Engineer: A helical glutamine sits in the middle of this site, with nanobody loops gathered around it. The target is a putative transcriptional regulator from Salmonella enterica.

Target sequence: MSEGFRNELEALAAPSREHRRLEAGVMKALLVQLCDGHYLSVAVMEILLGRKAQSIRQNYLKPMVDSKQLKLAFPNKPNSPKQGYTLS

Starting nanobody: DVQLVESGGGLVQPGGSLRLSCAASGDILILLILGWYRQAPGKQRELVATIDYVLTINYADSVKGRFTISRDNAKNTVYLQMNSLRPEDTAVYYCNAIRRRGVGTYEDYWGQGTLVTVSS

A model of the two together, with the target as the first chain:
Amino acid sequence: MSEGFRNELEALAAPSREHRRLEAGVMKALLVQLCDGHYLSVAVMEILLGRKAQSIRQNYLKPMVDSKQLKLAFPNKPNSPKQGYTLS
Amino acid sequence: DVQLVESGGGLVQPGGSLRLSCAASGDILILLILGWYRQAPGKQRELVATIDYVLTINYADSVKGRFTISRDNAKNTVYLQMNSLRPEDTAVYYCNAIRRRGVGTYEDYWGQGTLVTVSS
């Protein structure tokens, strides 16, 4: 991940790190912005958002994949440790 | 591509209200910033209001307290509620959106506009 790309994602995710609570709709919009145009792992999202990976997965990523708003890098291995998420 | 279509303009008396709608052709969540601009005859287009992806809102001083921008993500629509309308609010109102397409790349989208006339 390039420094410029990392810096841009960090800026987009800053509201999640700066506020203990965000509305679910706001968090969803933020995730759409982060995932548009590339794959991100939940490990990278944990760092960017300042939130636990399991919480991100359960509260947002799984529902968003189920509703087809996001898609998986490895759809045949949904629990892969190398899994990535992008905008459908 | 994102297409924006405004509606809700019309003729209204001073002191009246109108609600403008802007329907986006895709998922509104991909849009970084949405806003309303207006252009009166013989004048330059001016910012009225913006709302971003984390719901940060800005208003022009001339409309603050009278106009309210909002968005409905389920309907892929942004609204401008205009109250206490004055003749100087007469203008064509345009919906605008900014989409981020990657590092440092942004796309700008405009609707065709909707006319608001405030007159006795």
């Amino acid at each position: 991940m390039s420094e410029g790309f990392r810096n841009e994602l960090e800026a987009l995710a800053a509201p999640s790190r700066e506020h203990r609570r965000l509305e679910a709709g706001v968090m969803k919009a933020l995730l759409v912005q982060l995932c548009d145009g590339h794959y991100l792992s939940v490990a990278v999202m944990e760092i960017l958002l300042g939130r636990k990976a399991q919480s991100i997965r359960q509260n947002y990523l799984k529902p968003m994949v189920d509703s087809k708003q996001l898609k998986l890098a490895f759809p045949n291995k949904p629990n892969s440790p190398k899994q990535g998420y992008t905008l459908s | 591509d994102v297409q924006l279509v405004e509606s809700g303009g019309g003729l209204v008396q001073p002191g009246g209200s109108l609600r403008l709608s802007c329907a986006a052709s895709g998922d509104i969540l991909i849009l970084l910033i949405l806003g309303w601009y207006r252009q009166a005859p013989g004048k330059q287009r001016e910012l009225v209001a913006t709302i971003d992806y984390v719901l940060t809102i800005n208003y022009a001083d001339s409309v603050k307290g009278r106009f309210t921008i909002s968005r409905d993500n389920a309907k892929n629509t942004v609204y401008l509620q205009m109250n206490s309308l004055r003749p100087e609010d007469t203008a064509v109102y345009y919906c605008n959106a900014i989409r981020r397409r990657g590092v440092g790349t942004y796309e700008d989208y405009w609707g065709q506009g909707t006319l608001v006339t405030v007159s006795s």

Analyst: That is the target's Gln33, numbering sequentially along each chain rather than by an antibody scheme. It hydrogen-bonds with the binder's CDR1 and CDR3 and touches CDR2. Nearby, the target offers hydrophobic residues such as Leu12 and the acidic Glu8 and Asp36. All structures and outcomes here are computed, so real binding may differ.

Engineer: Each step mutates the running best, initially the starting nanobody. What about proline in place of Leu32, a CDR1 residue that grazes the target's Leu12 and Gln33?

Analyst: Predicted affinity decreases sharply, and no reliable complex emerges. Proline restricts the backbone and lacks an amide hydrogen, so it may distort the loop.

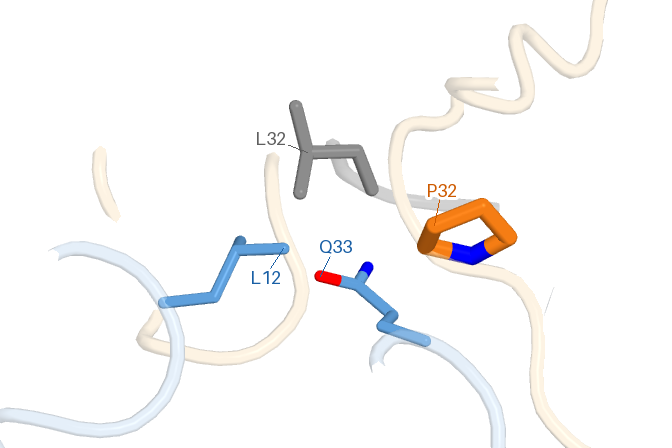
Proline in place of Leu32 near the target's Leu12 and Gln33, with the old side chain gray, the new one orange and target residues blue. Throughout, dashed lines are the polar contacts of just the one model drawn; a bond that most other predictions lack is treated as absent in the text.

Engineer: And arginine in place of Tyr53? This CDR2 tyrosine hydrogen-bonds to the backbone of the target's Leu12 and rests against its Leu12, Leu30 and Gln33.

Analyst: It comes out far behind in the prediction, with its placement uncertain. A flexible, charged chain probably substitutes poorly for a ring among leucines.

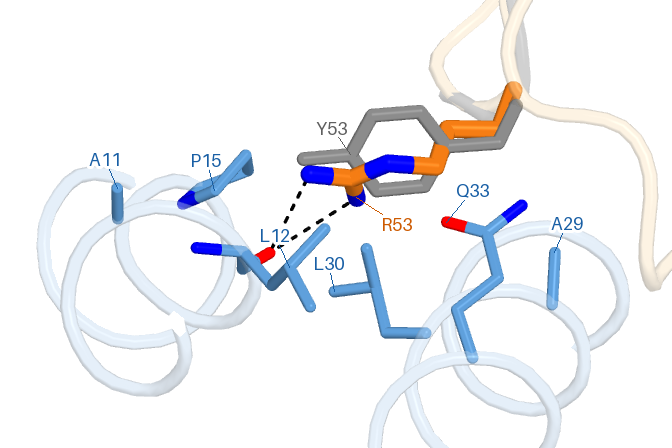
Arginine in place of Tyr53, with the target's Leu12, Leu30 and Gln33.

Engineer: In CDR3, Gly102 only brushes the target's Glu8. What does asparagine in place of Gly102 do?

Analyst: Predicted affinity is essentially unchanged, so the mutation is not kept. Asparagine also just brushes Glu8, while the binder's Leu32 settles against the target's Gln33. The position seems to have room for a small polar group but little use for it.

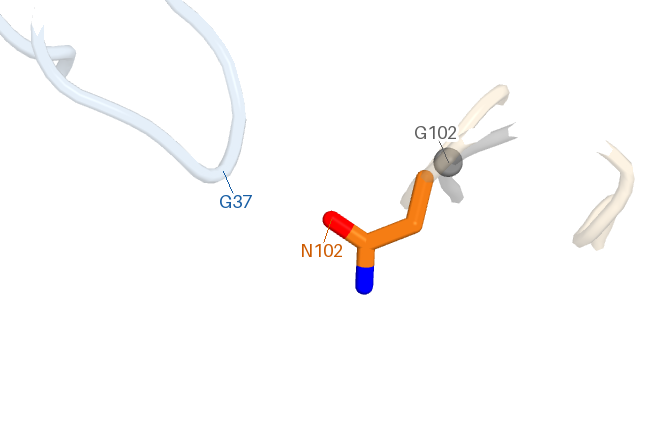
Asparagine in place of Gly102, with the target's Gly37.

Engineer: Take glutamate in place of Val103. The valine touches the target's Phe5, and its backbone hydrogen-bonds to the target's Glu8.

Analyst: Predicted affinity decreases steeply, leaving no dependable pose. Glutamate likely suits neither the nonpolar ring nor the neighboring negative charge.

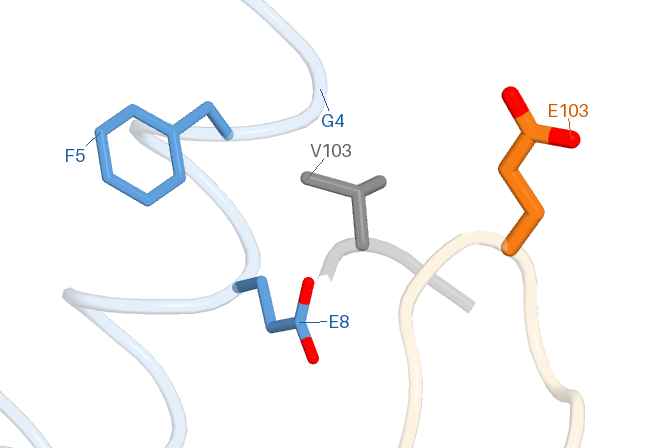
Glutamate in place of Val103, overlaid on the earlier pose by the target's Gly4, Phe5 and Glu8.

Engineer: How about asparagine in place of Leu31, which makes glancing contact from CDR1 with the target's Gln33?

Analyst: That falls far behind in the prediction, and the docking is unresolved. So faint a contact hardly explains it; hydrophobic bulk here may support the loop's shape.

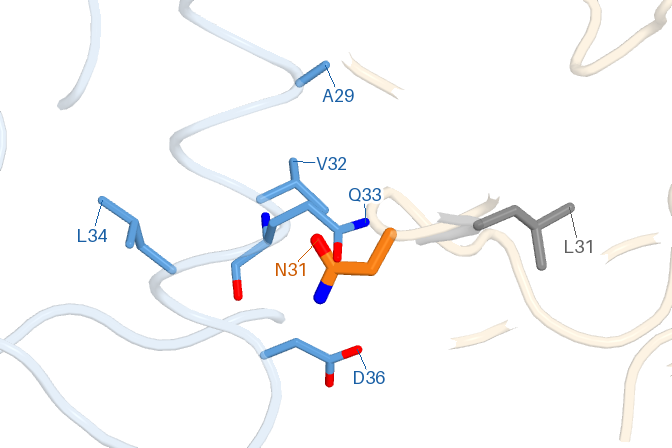
Asparagine in place of Leu31, overlaid on the earlier pose by the target's Val32, Gln33 and Leu34.

Engineer: And proline in place of Leu31, at that same light contact?

Analyst: Predicted affinity decreases greatly, with no trustworthy pose. Proline removes bulk and constrains the backbone, and either could unsettle CDR1.

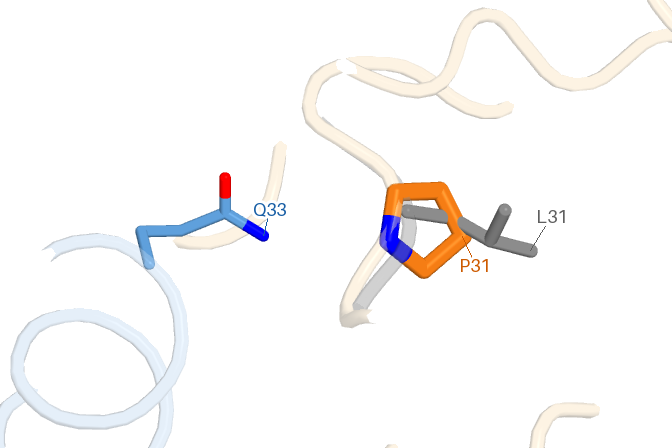
Proline in place of Leu31, overlaid on the earlier pose by the target's Gln33.

Engineer: What follows from phenylalanine in place of Leu32, which skims the target's Leu12 and Gln33?

Analyst: A large decrease in predicted affinity, and no convincing complex. The space may not accommodate a broad, rigid ring.

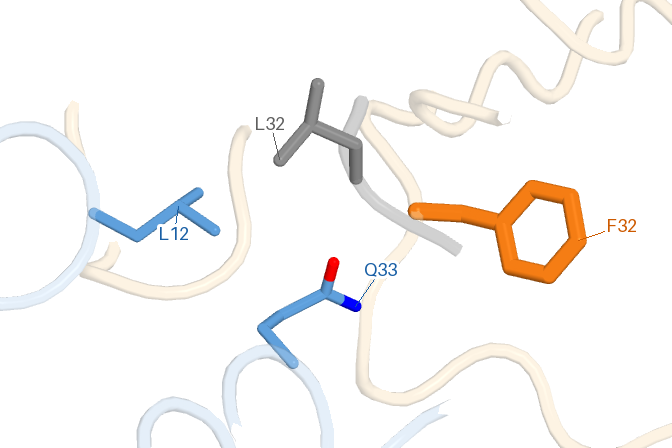
Phenylalanine in place of Leu32, overlaid on the earlier pose by the target's Leu12 and Gln33.

Engineer: Consider lysine in place of Leu29. This CDR1 leucine lies against the target's Lys28, Ala29 and Val32, and its backbone hydrogen-bonds to the target's Gln33.

Analyst: It comes out far behind in the prediction and cannot be placed reliably. It presumably spoils nonpolar packing and brings positive charge near the target's own lysine.

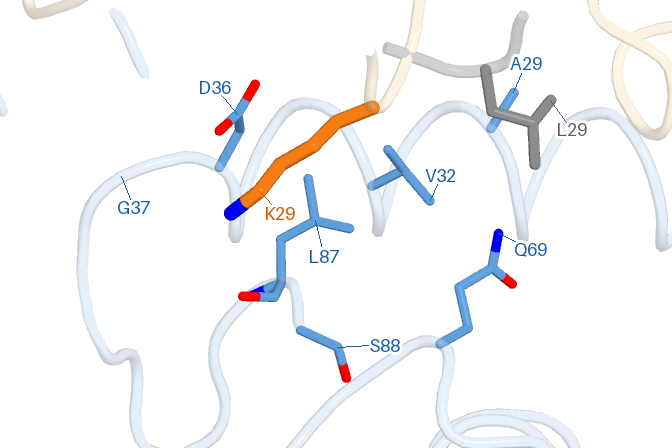
Lysine in place of Leu29, overlaid on the earlier pose by the target's Ala29, Val32 and Asp36.

Engineer: What about leucine in place of Tyr53, whose ring meets the target's Leu12, Leu30 and Gln33?

Analyst: Predicted affinity decreases heavily, and the pose is in doubt. Hydrophobicity alone seems insufficient: leucine has neither the ring's reach nor a hydroxyl to offer the target's backbone.

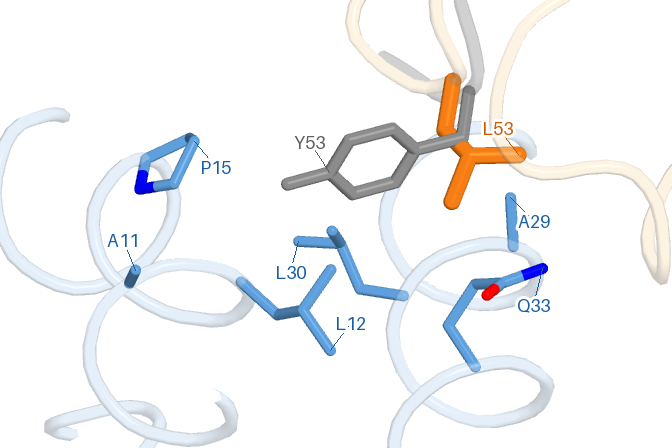
Leucine in place of Tyr53, with the target's Leu12, Leu30 and Gln33.

Engineer: And arginine in place of Leu29, against the target's Lys28, Ala29 and Val32?

Analyst: The prediction puts it far behind, without a settled binding mode. As with lysine, a long positive chain appears mismatched to this patch.

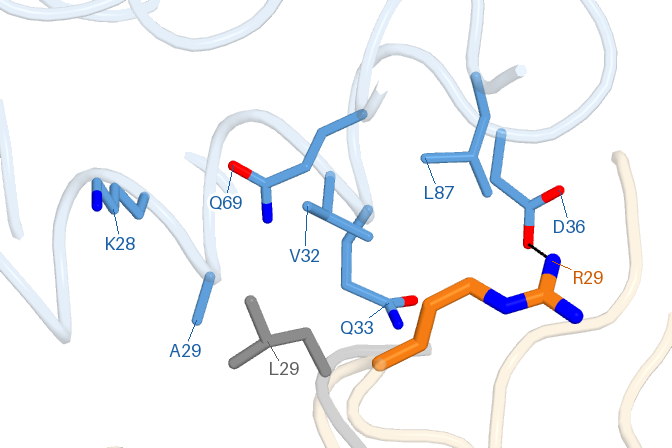
Arginine in place of Leu29, with the target's Lys28, Ala29 and Val32.

Engineer: Arg100 in CDR3 lies along the target's Glu8 and Leu12, forms a salt bridge with that glutamate and hydrogen-bonds to the backbone of the target's Gln33. How does methionine in place of Arg100 fare?

Analyst: Predicted affinity decreases sharply, and no credible pose remains. Methionine is long enough to pack but cannot form the salt bridge, which suggests that charge matters.

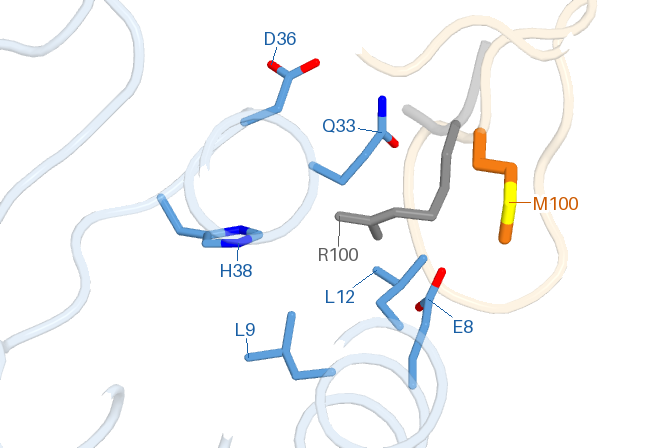
Methionine in place of Arg100, overlaid on the earlier pose by the target's Glu8, Leu12 and Gln33.

Engineer: What about phenylalanine in place of Leu31, which grazes the target's Gln33?

Analyst: It comes out ahead in the prediction and becomes the running best. Phe31 hydrogen-bonds to the target's Gln33 through its backbone. The ring cannot make that bond itself, so its bulk may help position the loop, consistent with the losses from asparagine and proline.

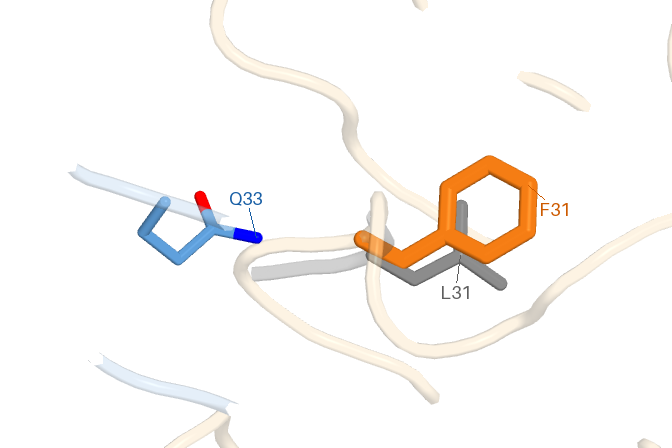
Phenylalanine in place of Leu31, with the target's Gln33.

Engineer: With Phe31 carried forward, the binder's Leu32 rests against the target's Gln33. What does tyrosine in place of Leu32 do?

Analyst: Predicted affinity decreases greatly, and the arrangement becomes uncertain. This echoes phenylalanine at position 32, suggesting that rings fit poorly there.

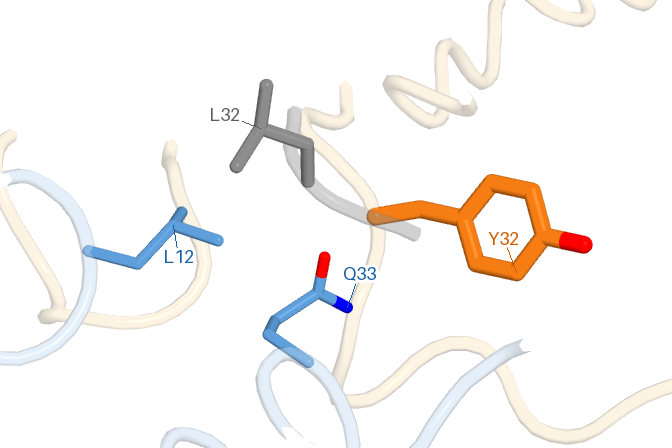
Tyrosine in place of Leu32, overlaid on the earlier pose by the target's Leu12 and Gln33.

Engineer: And glutamate in place of Arg100, the salt-bridge partner of the target's Glu8?

Analyst: It lands far behind in the prediction, with no reliable docking. Reversing the charge probably turns attraction into repulsion.

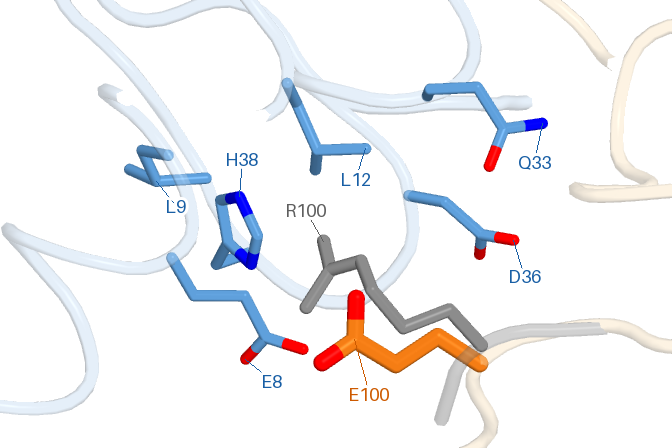
Glutamate in place of Arg100, overlaid on the earlier pose by the target's Glu8, Leu12 and Asp36.

Engineer: How about tryptophan in place of Tyr53, which packs against and hydrogen-bonds to the target's Leu12?

Analyst: Predicted affinity decreases steeply, and the pose is unreliable. Tryptophan is aromatic, but its wider shape and differently placed donor likely cannot reproduce tyrosine's fit.

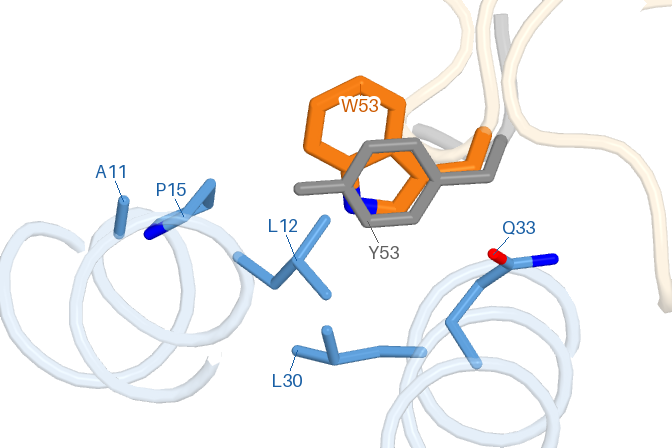
Tryptophan in place of Tyr53, with the target's Leu12, Pro15, Leu30 and Gln33.

Engineer: And glutamate in place of Tyr53, beside the target's Leu12 and Leu30?

Analyst: It comes out far behind in the prediction, with no clear placement. A carboxylate is costly to bury among leucines and cannot donate a hydrogen bond to their backbone.

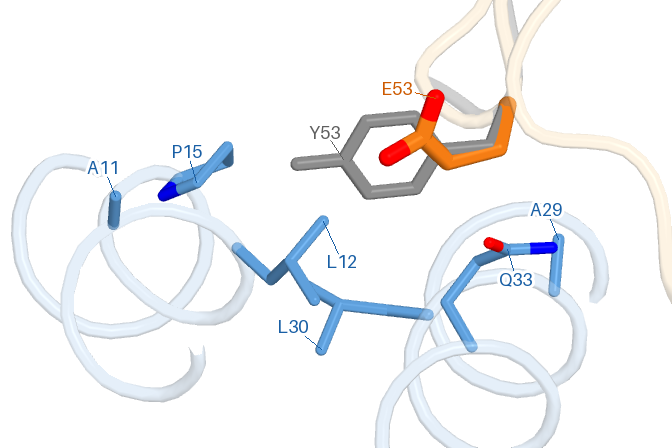
Glutamate in place of Tyr53, overlaid on the earlier pose by the target's Leu12, Leu30 and Gln33.

Engineer: Take proline in place of Arg100, which reaches the target's Glu8, Leu12 and Gln33.

Analyst: Predicted affinity decreases by a wide margin, and no firm pose appears. Proline gives up both length and charge, and may also bend CDR3.

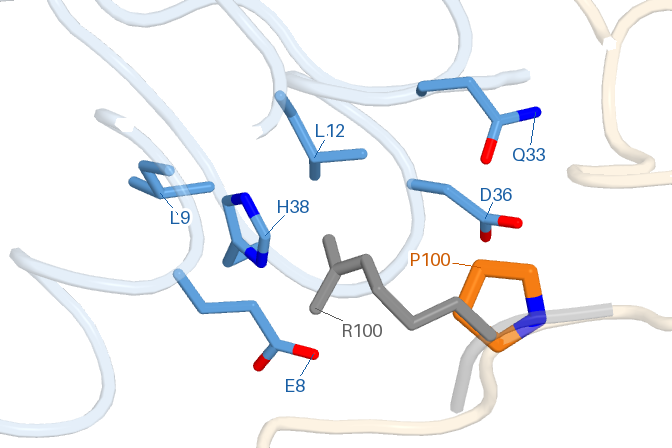
Proline in place of Arg100, overlaid on the earlier pose by the target's Glu8, Leu12 and Gln33.

Engineer: What about lysine in place of Arg100, at those same contacts?

Analyst: It comes out level in the prediction, so arginine stays. Lysine keeps the packing and the salt bridge but loses the hydrogen bond to the target's Gln33. The binder's Val103 gains packing against the target's Glu8, and the binder's Gly104 a backbone hydrogen bond to it, perhaps compensating. A long, positive side chain seems to be the main requirement.

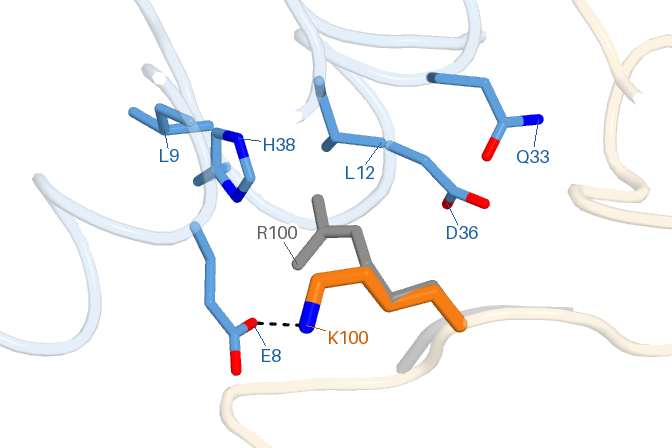
Lysine in place of Arg100, with the target's Glu8, Leu12 and Gln33.

Engineer: And lysine in place of Leu32, which leans on the target's Gln33?

Analyst: Predicted affinity increases, making this the running best. Lys32 lies against the target's Leu12 instead. No salt bridge appears, so its slender, flexible chain may simply fit where rigid rings do not.

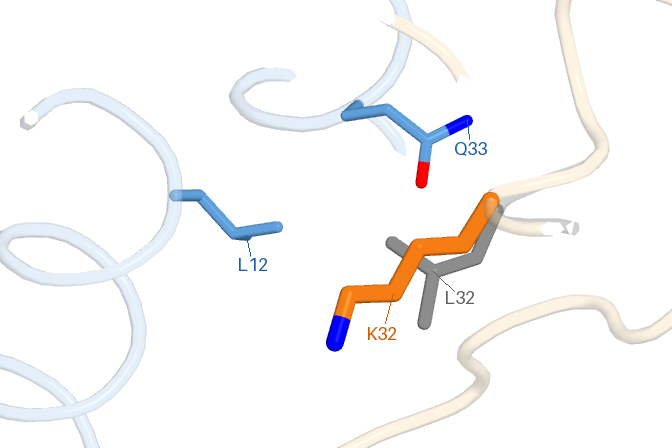
Lysine in place of Leu32, with the target's Leu12 and Gln33.

Engineer: Which design is best overall?

Analyst: The one with phenylalanine in place of Leu31 and lysine in place of Leu32. It comes out far ahead of the start in the prediction, with a confidently modelled interface.

Final nanobody: DVQLVESGGGLVQPGGSLRLSCAASGDILIFKILGWYRQAPGKQRELVATIDYVLTINYADSVKGRFTISRDNAKNTVYLQMNSLRPEDTAVYYCNAIRRRGVGTYEDYWGQGTLVTVSS

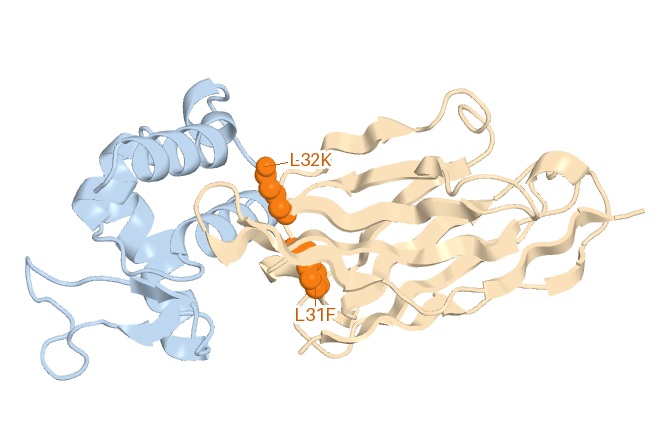
The whole final complex, with the target pale blue, the binder pale orange and side chains that differ from the start as orange spheres.

Engineer: So what does this target want from a binder?

Analyst: The predictions favor a CDR1 backbone that hydrogen-bonds to the target's Gln33, with hydrophobic Leu29, bulky Phe31 and flexible Lys32 along the loop. In CDR2, they favor Tyr53, whose ring and hydroxyl both engage the target's Leu12. In CDR3, they favor arginine or lysine at 100 for the target's Glu8, and nonpolar Val103 for its Phe5.

Other final contacts go untested by mutation: the binder's Asp27 with the target's Gln69, the binder's Val54 and Leu55 with the target's Val26, and the binder's Arg99 and Arg101 with the target's Asp36.

On the binder, the predictions argue against positive charge at 29, asparagine or proline at 31, proline or aromatic rings at 32, replacing Tyr53, losing the positive charge at 100, and glutamate at 103.